# A minibinder for NADPH-dependent 7-cyano-7-deazaguanine reductase

The binder covered a patch of the bacterial NADPH-dependent 7-cyano-7-deazaguanine reductase made up of an exposed strand, the proline-rich loop leading into it and the start of a neighboring helix. All structures here were modeled, so every effect on binding is a prediction rather than a measurement.

Target sequence: MTYEFEKLGKPMNQPSKEMETFPSPPHVTLVRFTSDELTSFCPVTEQPDFNTVEIEYVPDKLCVESKSLKLYLWTFREERIFGEGLAAQIAQDLMDTLQPYSCKVTLHQNIRGGIKMTAVAEIER

Starting binder, 64 residues: SEKMREELLRELKETAREITEYFEKNGAFSEEEMYFKINGVKFVAKYKDGKISIEVIEEEEEEQ

A model of the two together, with the target as the first chain:
């Protein structure tokens, strides 16, 4: 099977909320993606928030192409959003795009004073 | 049965090939895992830093 991707293999792409999909390979029960490249702005301090994100979903028919997912995550660099809202937004956007059986987004953020924040958003069909 | 083993190996080979081809084309951009299950046997295909692996996950057994 040959997959066609609009963004894969191109030398430079712009951030986009549009994520590309491909048919789930046979028998896949869970897809997990991990990135430490998720940044946004804190709505209160207007300082950058640096996040590690774990994305898990149980595919029905579609999987997300990972380069397009990274470009999608890049769009949040310009957004003022709390980590809790960020996790929820990503989970909802993946539910809308992939119609998976379920999606779970776990976001880890270091806050001042050595405090770590973890936000979890989980949506099922 | 031996027929079921042959079908498992065929399905495993096909599934592994599809996932590996995807990782090879996509491989520069993410740390990604795909879990799959064939006839009760669980596997994970992993991509990280240009490396691809497929591993059997031991099936959980309930104690008697």

The binder's first helix lay over the target's Phe22, Pro25 and Pro26. A loop then passed the target's Ser66 and Lys70 and led into a strand that paired with the target's backbone from His27 to Thr34. Each candidate was made from the template, meaning the best design up to that point, and compared with it.

## The helix and the approach to the strand

In the models, glutamine in place of Ser30 and serine in place of Met34 appeared to compromise binding severely. Ser30 had hydrogen-bonded to the target's Ser66 and touched its Phe33, while Met34 had rested on its Phe22 and Val31. This candidate could not be placed reliably on the target. Losing methionine's hydrophobic bulk was a plausible cause, but neither substitution was tested alone.

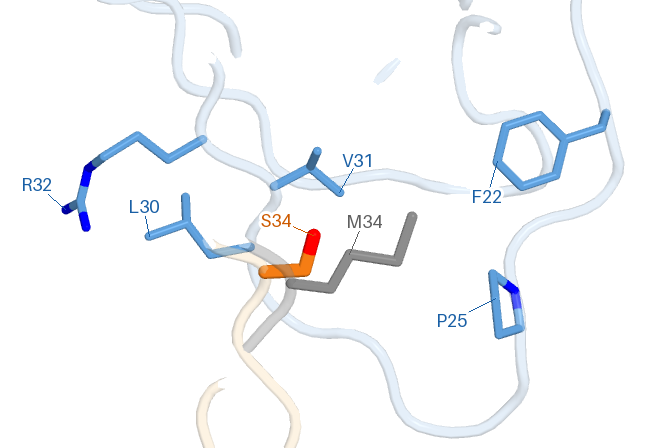
Serine in place of Met34, overlaid on the earlier pose near the target's Phe22 and Val31, with the old side chain gray, the new one orange and target residues blue. Dashes in these pictures mark polar contacts in a single prediction; the discussion ignores those that don't recur across predictions.

The next candidate had isoleucine in place of Thr15 and tyrosine in place of Asn26, which tended to worsen predicted binding. Ile15 met the target's His27, and Tyr26 kept the contact with its Glu65 while reaching its Tyr3 and Phe5. However, the binder's Glu18 and Ile19 came off the target's prolines, so the larger side chains may have displaced the helix.

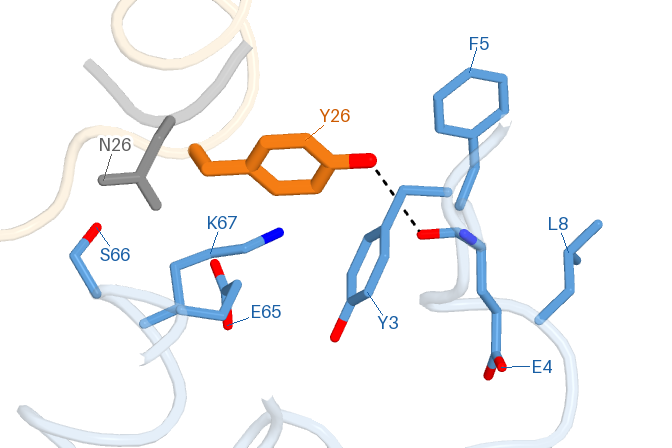
Tyrosine in place of Asn26, with the target's Tyr3, Phe5 and Glu65.

Given arginine in place of Lys25, the candidate was expected to roughly equal the template. Lysine had only grazed the target's Tyr3, and arginine found no lasting partner, as might be expected of a charge at the rim.

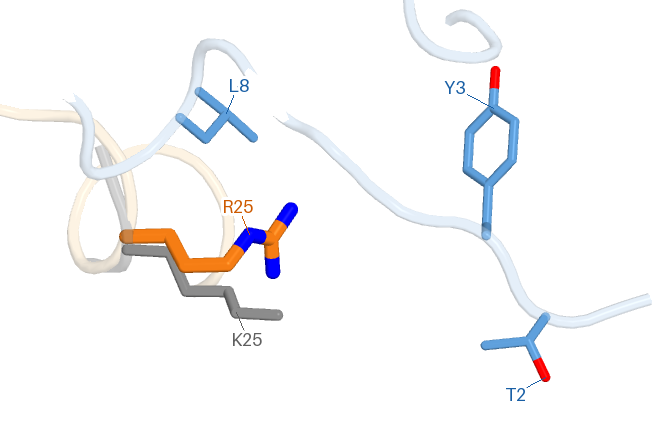
Arginine in place of Lys25, near the target's Thr2, Tyr3 and Leu8.

## The paired strands

Valine in place of Glu31 and phenylalanine in place of Tyr35 made predicted binding stronger, and this candidate became the template. Both positions kept their backbone hydrogen bonds to the target strand. The new ring still lay on the target's Leu30 and Arg32, though the hydroxyl's bond to that arginine was gone. Valine's preference for strands may have steadied the pairing, but the credit could not be divided.

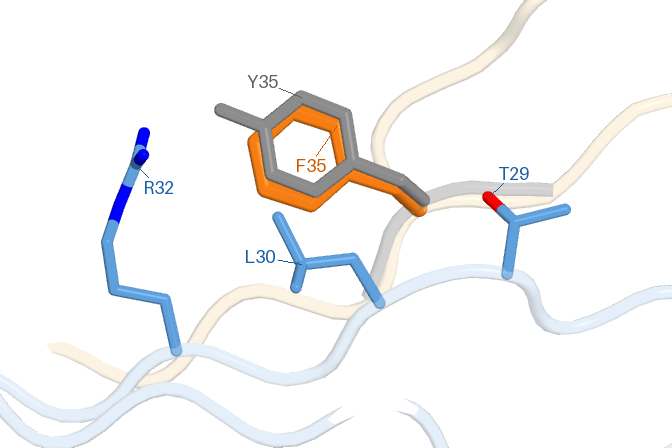
Phenylalanine in place of Tyr35, with the target's Thr29, Leu30 and Arg32.

By the calculations, tyrosine in place of Glu33 appeared to compromise binding badly. It preserved both the backbone pairing and the packing with the target's Arg32, but could not form glutamate's salt bridge. That pointed to the negative charge as the important feature.

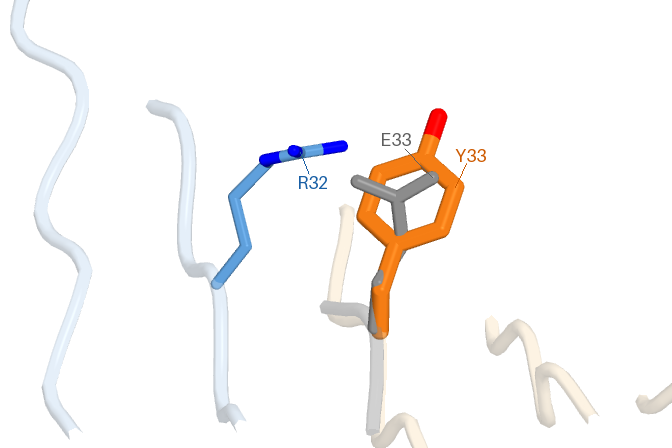
Tyrosine in place of Glu33, beside the target's Arg32.

Next came phenylalanine in place of Leu12 and isoleucine in place of Glu32, which tended to weaken modeled binding. Position 12 stayed clear of the target. Ile32 still touched the target's Phe33 but could not hydrogen-bond to its Ser66, and the binder's Met34 slipped off the target's Phe22. Either loss could have contributed.

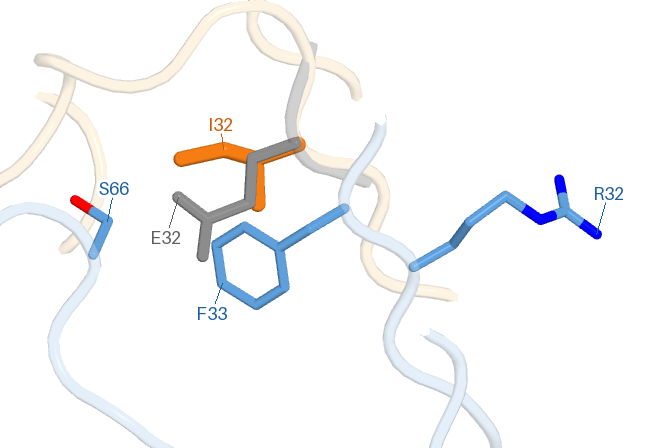
Isoleucine in place of Glu32, with the target's Arg32, Phe33 and Ser66.

## The loop and its flanks

With tryptophan in place of Phe29, the candidate was expected to bind about as well as the template. Phenylalanine had nestled among the target's Phe33, Ser35, Leu69, Lys70 and Leu73, whereas tryptophan merely brushed that lysine. New contacts from the binder's helix to the target's Tyr3, Leu8 and Pro26 may have compensated.

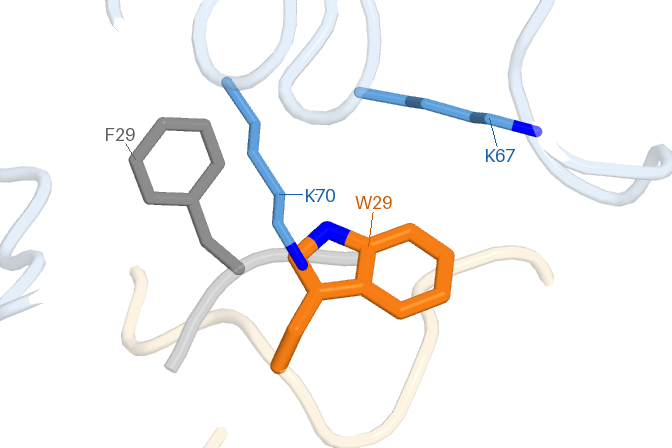
Tryptophan in place of Phe29, with the old binder overlaid on the new pose near the target's Lys67 and Lys70.

Leucine in place of Ile19, aspartate in place of Asn26 and glycine in place of Ala28 made predicted binding much weaker. Leu19 hardly reached the target's Pro25, and Gly28 gave up alanine's packing on the target's Ser66 and Lys67. Asp26 set a negative charge beside the target's Glu65, to which asparagine had hydrogen-bonded. All three were plausible liabilities.

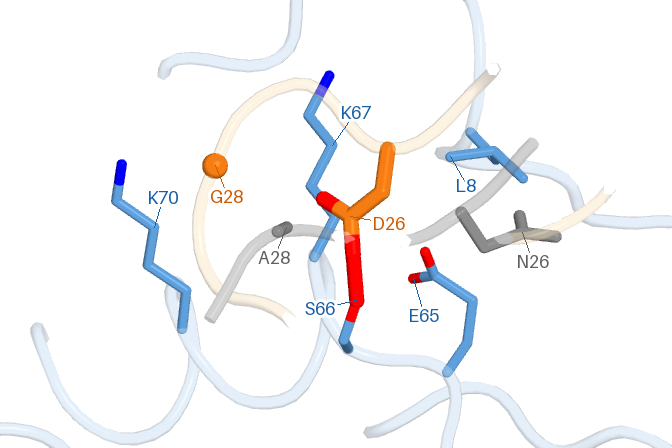
Aspartate in place of Asn26 and glycine in place of Ala28, with the target's Glu65, Ser66, Lys67 and Lys70.

In the models, isoleucine in place of Phe35 appeared to impair binding. The backbone bonds and the contact with the target's Leu30 survived, but packing on its Arg32 did not. A flat ring probably covered the long arginine side chain better than a short, branched group could.

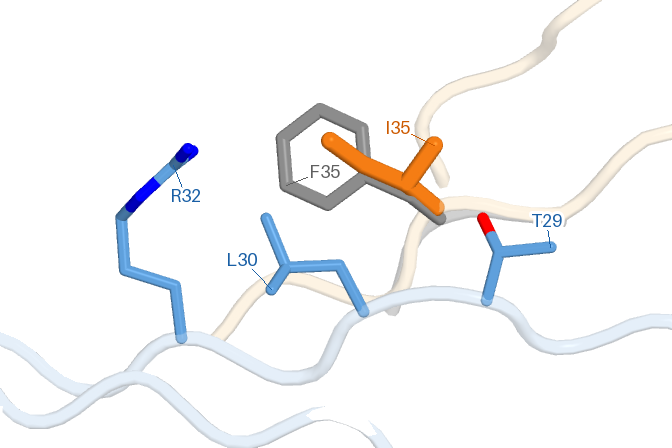
Isoleucine in place of Phe35, with the target's Thr29, Leu30 and Arg32.

Another candidate combined aspartate in place of Glu11, aspartate in place of Asn26 and lysine in place of Glu32, which tended to worsen predicted binding sharply. The shorter Asp11 lost a hydrogen bond to the target's His27, and Lys32 lost one to its Ser66. Asp26 bonded to that serine but again sat near the target's Glu65, making repulsion a recurring, though unproven, suspect.

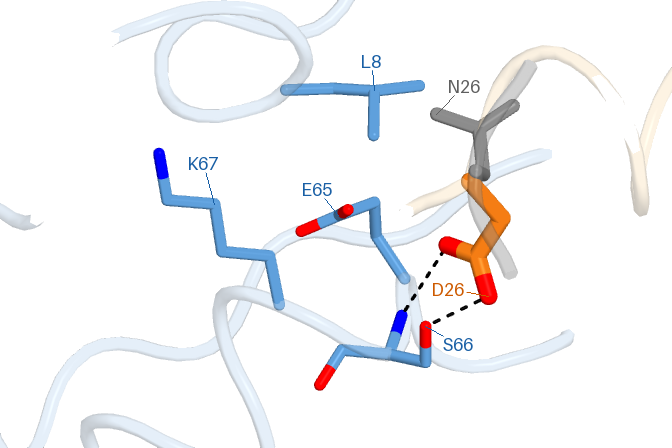
Aspartate in place of Asn26, with the target's Glu65, Ser66 and Lys67.

Given aspartate in place of Ser30, the candidate was expected to surpass the template, and it took over that role. By this stage serine had been only skimming the target's Thr34. Aspartate hydrogen-bonded to the target's Ser35 and the backbone of its Asp36, which apparently outweighed the like charge of its nearby Glu37.

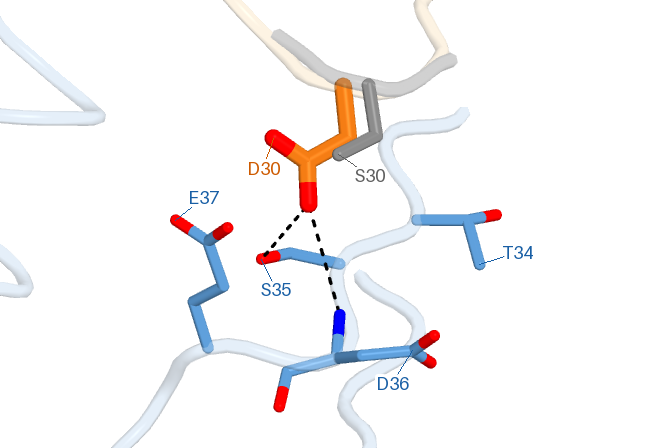
Aspartate in place of Ser30, with the target's Thr34, Ser35, Asp36 and Glu37.

## Around the target's Phe22, Phe33 and Arg32

Leucine in place of Tyr22 made modeled binding weaker. It still leaned on the target's Phe22, but had no hydroxyl to bond to the backbone of its Ser66. Tyrosine seemed to suit this spot by offering a ring and a polar tip together.

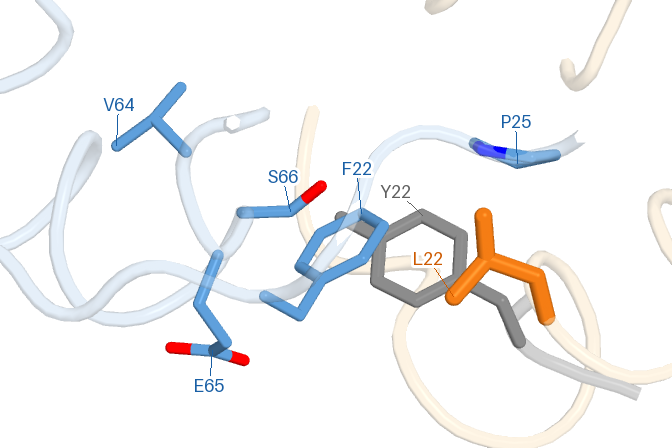
Leucine in place of Tyr22, with the target's Phe22, Pro25 and Ser66.

Per the run, tryptophan in place of Thr15 and tyrosine in place of Glu32 appeared to compromise predicted binding heavily. Trp15 reached the target's Pro25, but the binder's Glu18 and Ile19 left it. Tyr32 spread over the target's Val31, Phe33 and Ser66, yet neither it nor the binder's Tyr22 kept a hydrogen bond to that serine. The added bulk seemed to have crowded out more useful interactions.

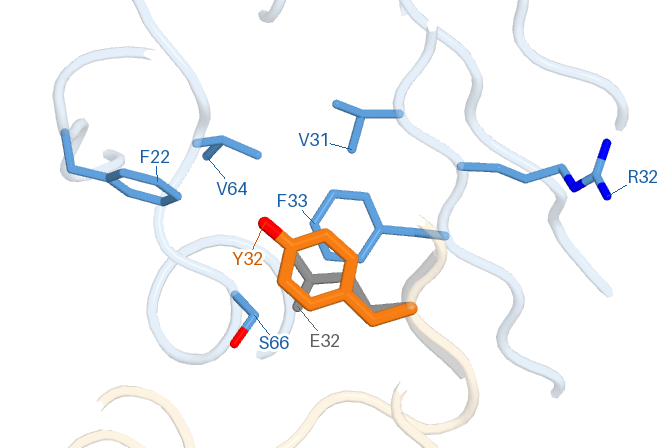
Tyrosine in place of Glu32, with the target's Val31, Phe33 and Ser66.

Then came glutamine in place of Phe29, which tended to reduce predicted binding. It abandoned the patch around the target's Phe33, Leu69 and Leu73, and the binder's Ala28 and Glu32 lost packing too. Tryptophan had also left that patch, with no clear penalty, so the contacts did not fully explain the difference, although a polar amide was a poor match for so hydrophobic a surface.

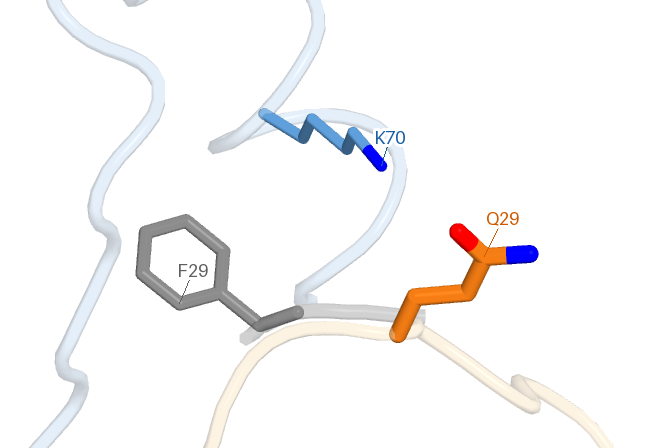
Glutamine in place of Phe29, with the old binder overlaid on the new pose near the target's Lys70.

With arginine in place of Glu33, the candidate was expected to fall far short of the template. No dependable binding mode emerged. A positive charge had replaced the salt-bridge partner of the target's Arg32, and repulsion was the natural inference.

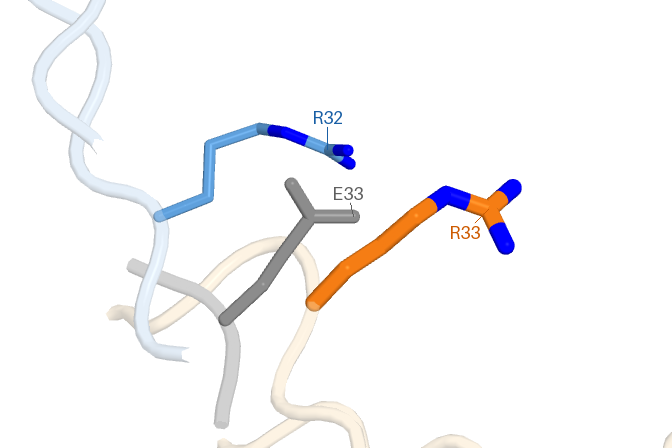
Arginine in place of Glu33, beside the target's Arg32.

## The proline-facing helix and the start of the strand

Isoleucine in place of Glu18, tyrosine in place of Asn26 and valine in place of Glu62 left predicted binding little different. Ile18 covered the target's Pro25 and Pro26, where glutamate had touched only the first. Tyr26 traded the target's Glu65 for its Phe5 and Leu8, and position 62 stayed off the interface. Gains and losses may have canceled.

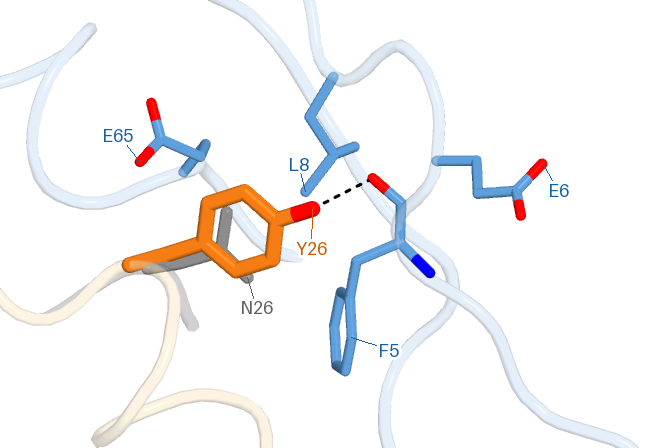
Tyrosine in place of Asn26, with the target's Phe5, Leu8 and Glu65.

By the calculations, histidine in place of the binder's Val31 appeared to damage binding greatly. The backbone bond to the target's Thr34 persisted, so the contacts offered no explanation. Histidine's weaker preference for strands was one possibility.

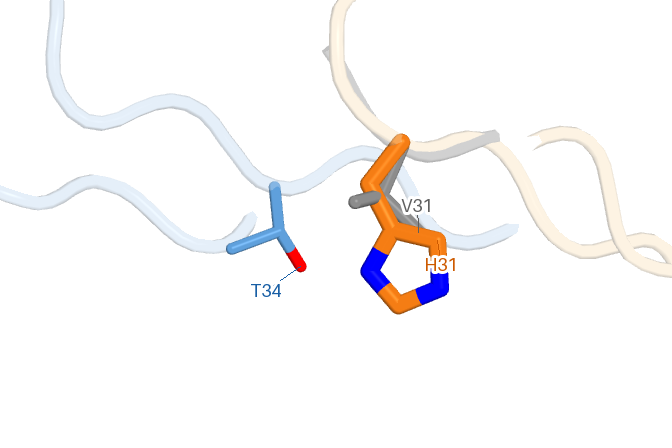
Histidine in place of the binder's Val31, beside the target's Thr34.

A further candidate carried isoleucine in place of Glu18, alanine in place of Gly27 and valine in place of Glu62, which tended to improve predicted binding and made it the template. Ile18 again lay across both target prolines, a good match for a nonpolar side chain, while Val62 had no stable contact. Ala27 itself hardly touched the target, but the binder's Lys25, Ala28 and Phe29 gained contacts with the target's Lys67, Lys70 and Ser66 respectively, even as Asp30 let go of the target's Ser35. Alanine may have stiffened the loop, though the earlier Ile18 candidate also differed at position 26, so its effect was not isolated.

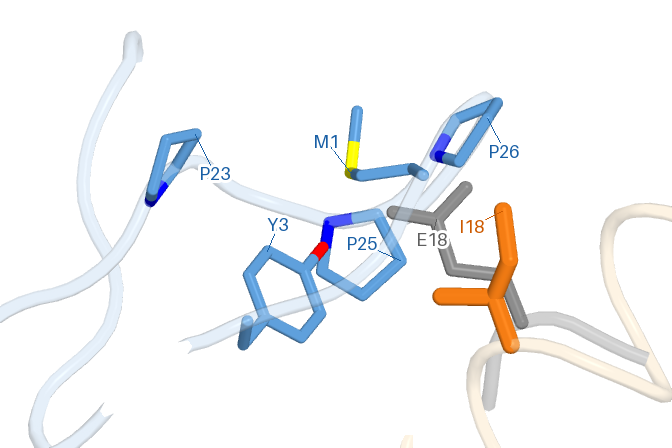
Isoleucine in place of Glu18, with the target's Pro23, Pro25 and Pro26.

Given leucine in place of Arg17, leucine in place of Tyr22 and aspartate in place of Glu33, the candidate was expected to fall short of the template. Position 17 remained away from the target. Leu22 gained nonpolar contacts but lost tyrosine's hydrogen bonds to the target's Ser66, echoing its earlier result alone. Asp33 kept the salt bridge to the target's Arg32 without glutamate's packing.

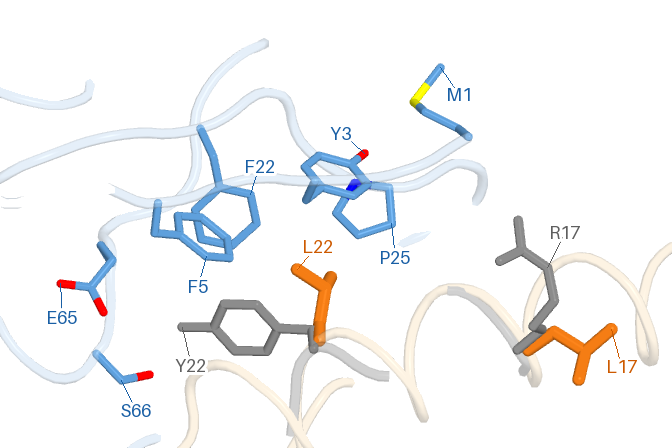
Leucine in place of both Tyr22 and Arg17, with the target's Tyr3, Phe5, Phe22, Pro25 and Ser66.

## The assembled interface

The best design carried Ile18, Ala27, Asp30, Val31, Phe35 and Val62. Its interface was modeled with confidence, and it was predicted to bind far better than the starting binder.

Final sequence: SEKMREELLRELKETARIITEYFEKNAAFDVEEMFFKINGVKFVAKYKDGKISIEVIEEEEVEQ

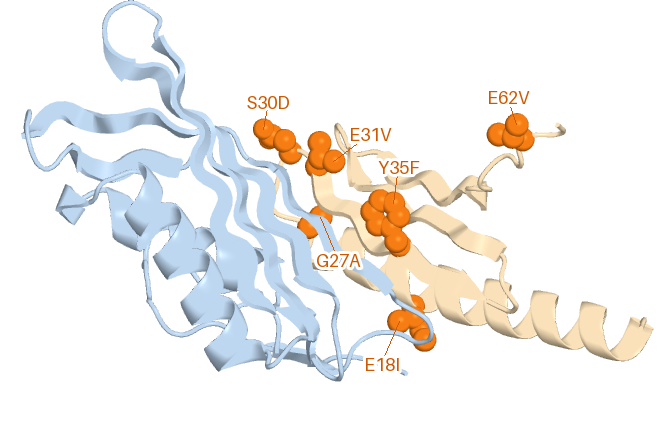
The final complex, with the target pale blue, the binder pale orange and side chains that differ from the start shown as orange spheres.

The predictions favored a binder strand paired along the target's His27 to Thr34, with glutamate at binder position 33 and an aromatic ring at 35 both engaging the target's Arg32. Valine was preferred to histidine at 31. The target's Ser66 was best served by hydrogen bonds from the binder's Tyr22 and Glu32, and its prolines by isoleucines at 18 and 19, although the evidence for 18, 19 and 32 came from combined substitutions. In the binder's loop, the models favored alanines at 27 and 28, again in combination, an aromatic at 29 and aspartate at 30, even though the aspartate's hydrogen bonds did not persist in the final design.

The clearest things to avoid were losing or reversing the negative charge at binder position 33, removing the ring at 35 or the tyrosine at 22, and placing glutamine at 29 or histidine at 31. With less certainty, the predictions also disfavored bulk at 15, serine at 34 and an acid at 26 beside the target's Glu65.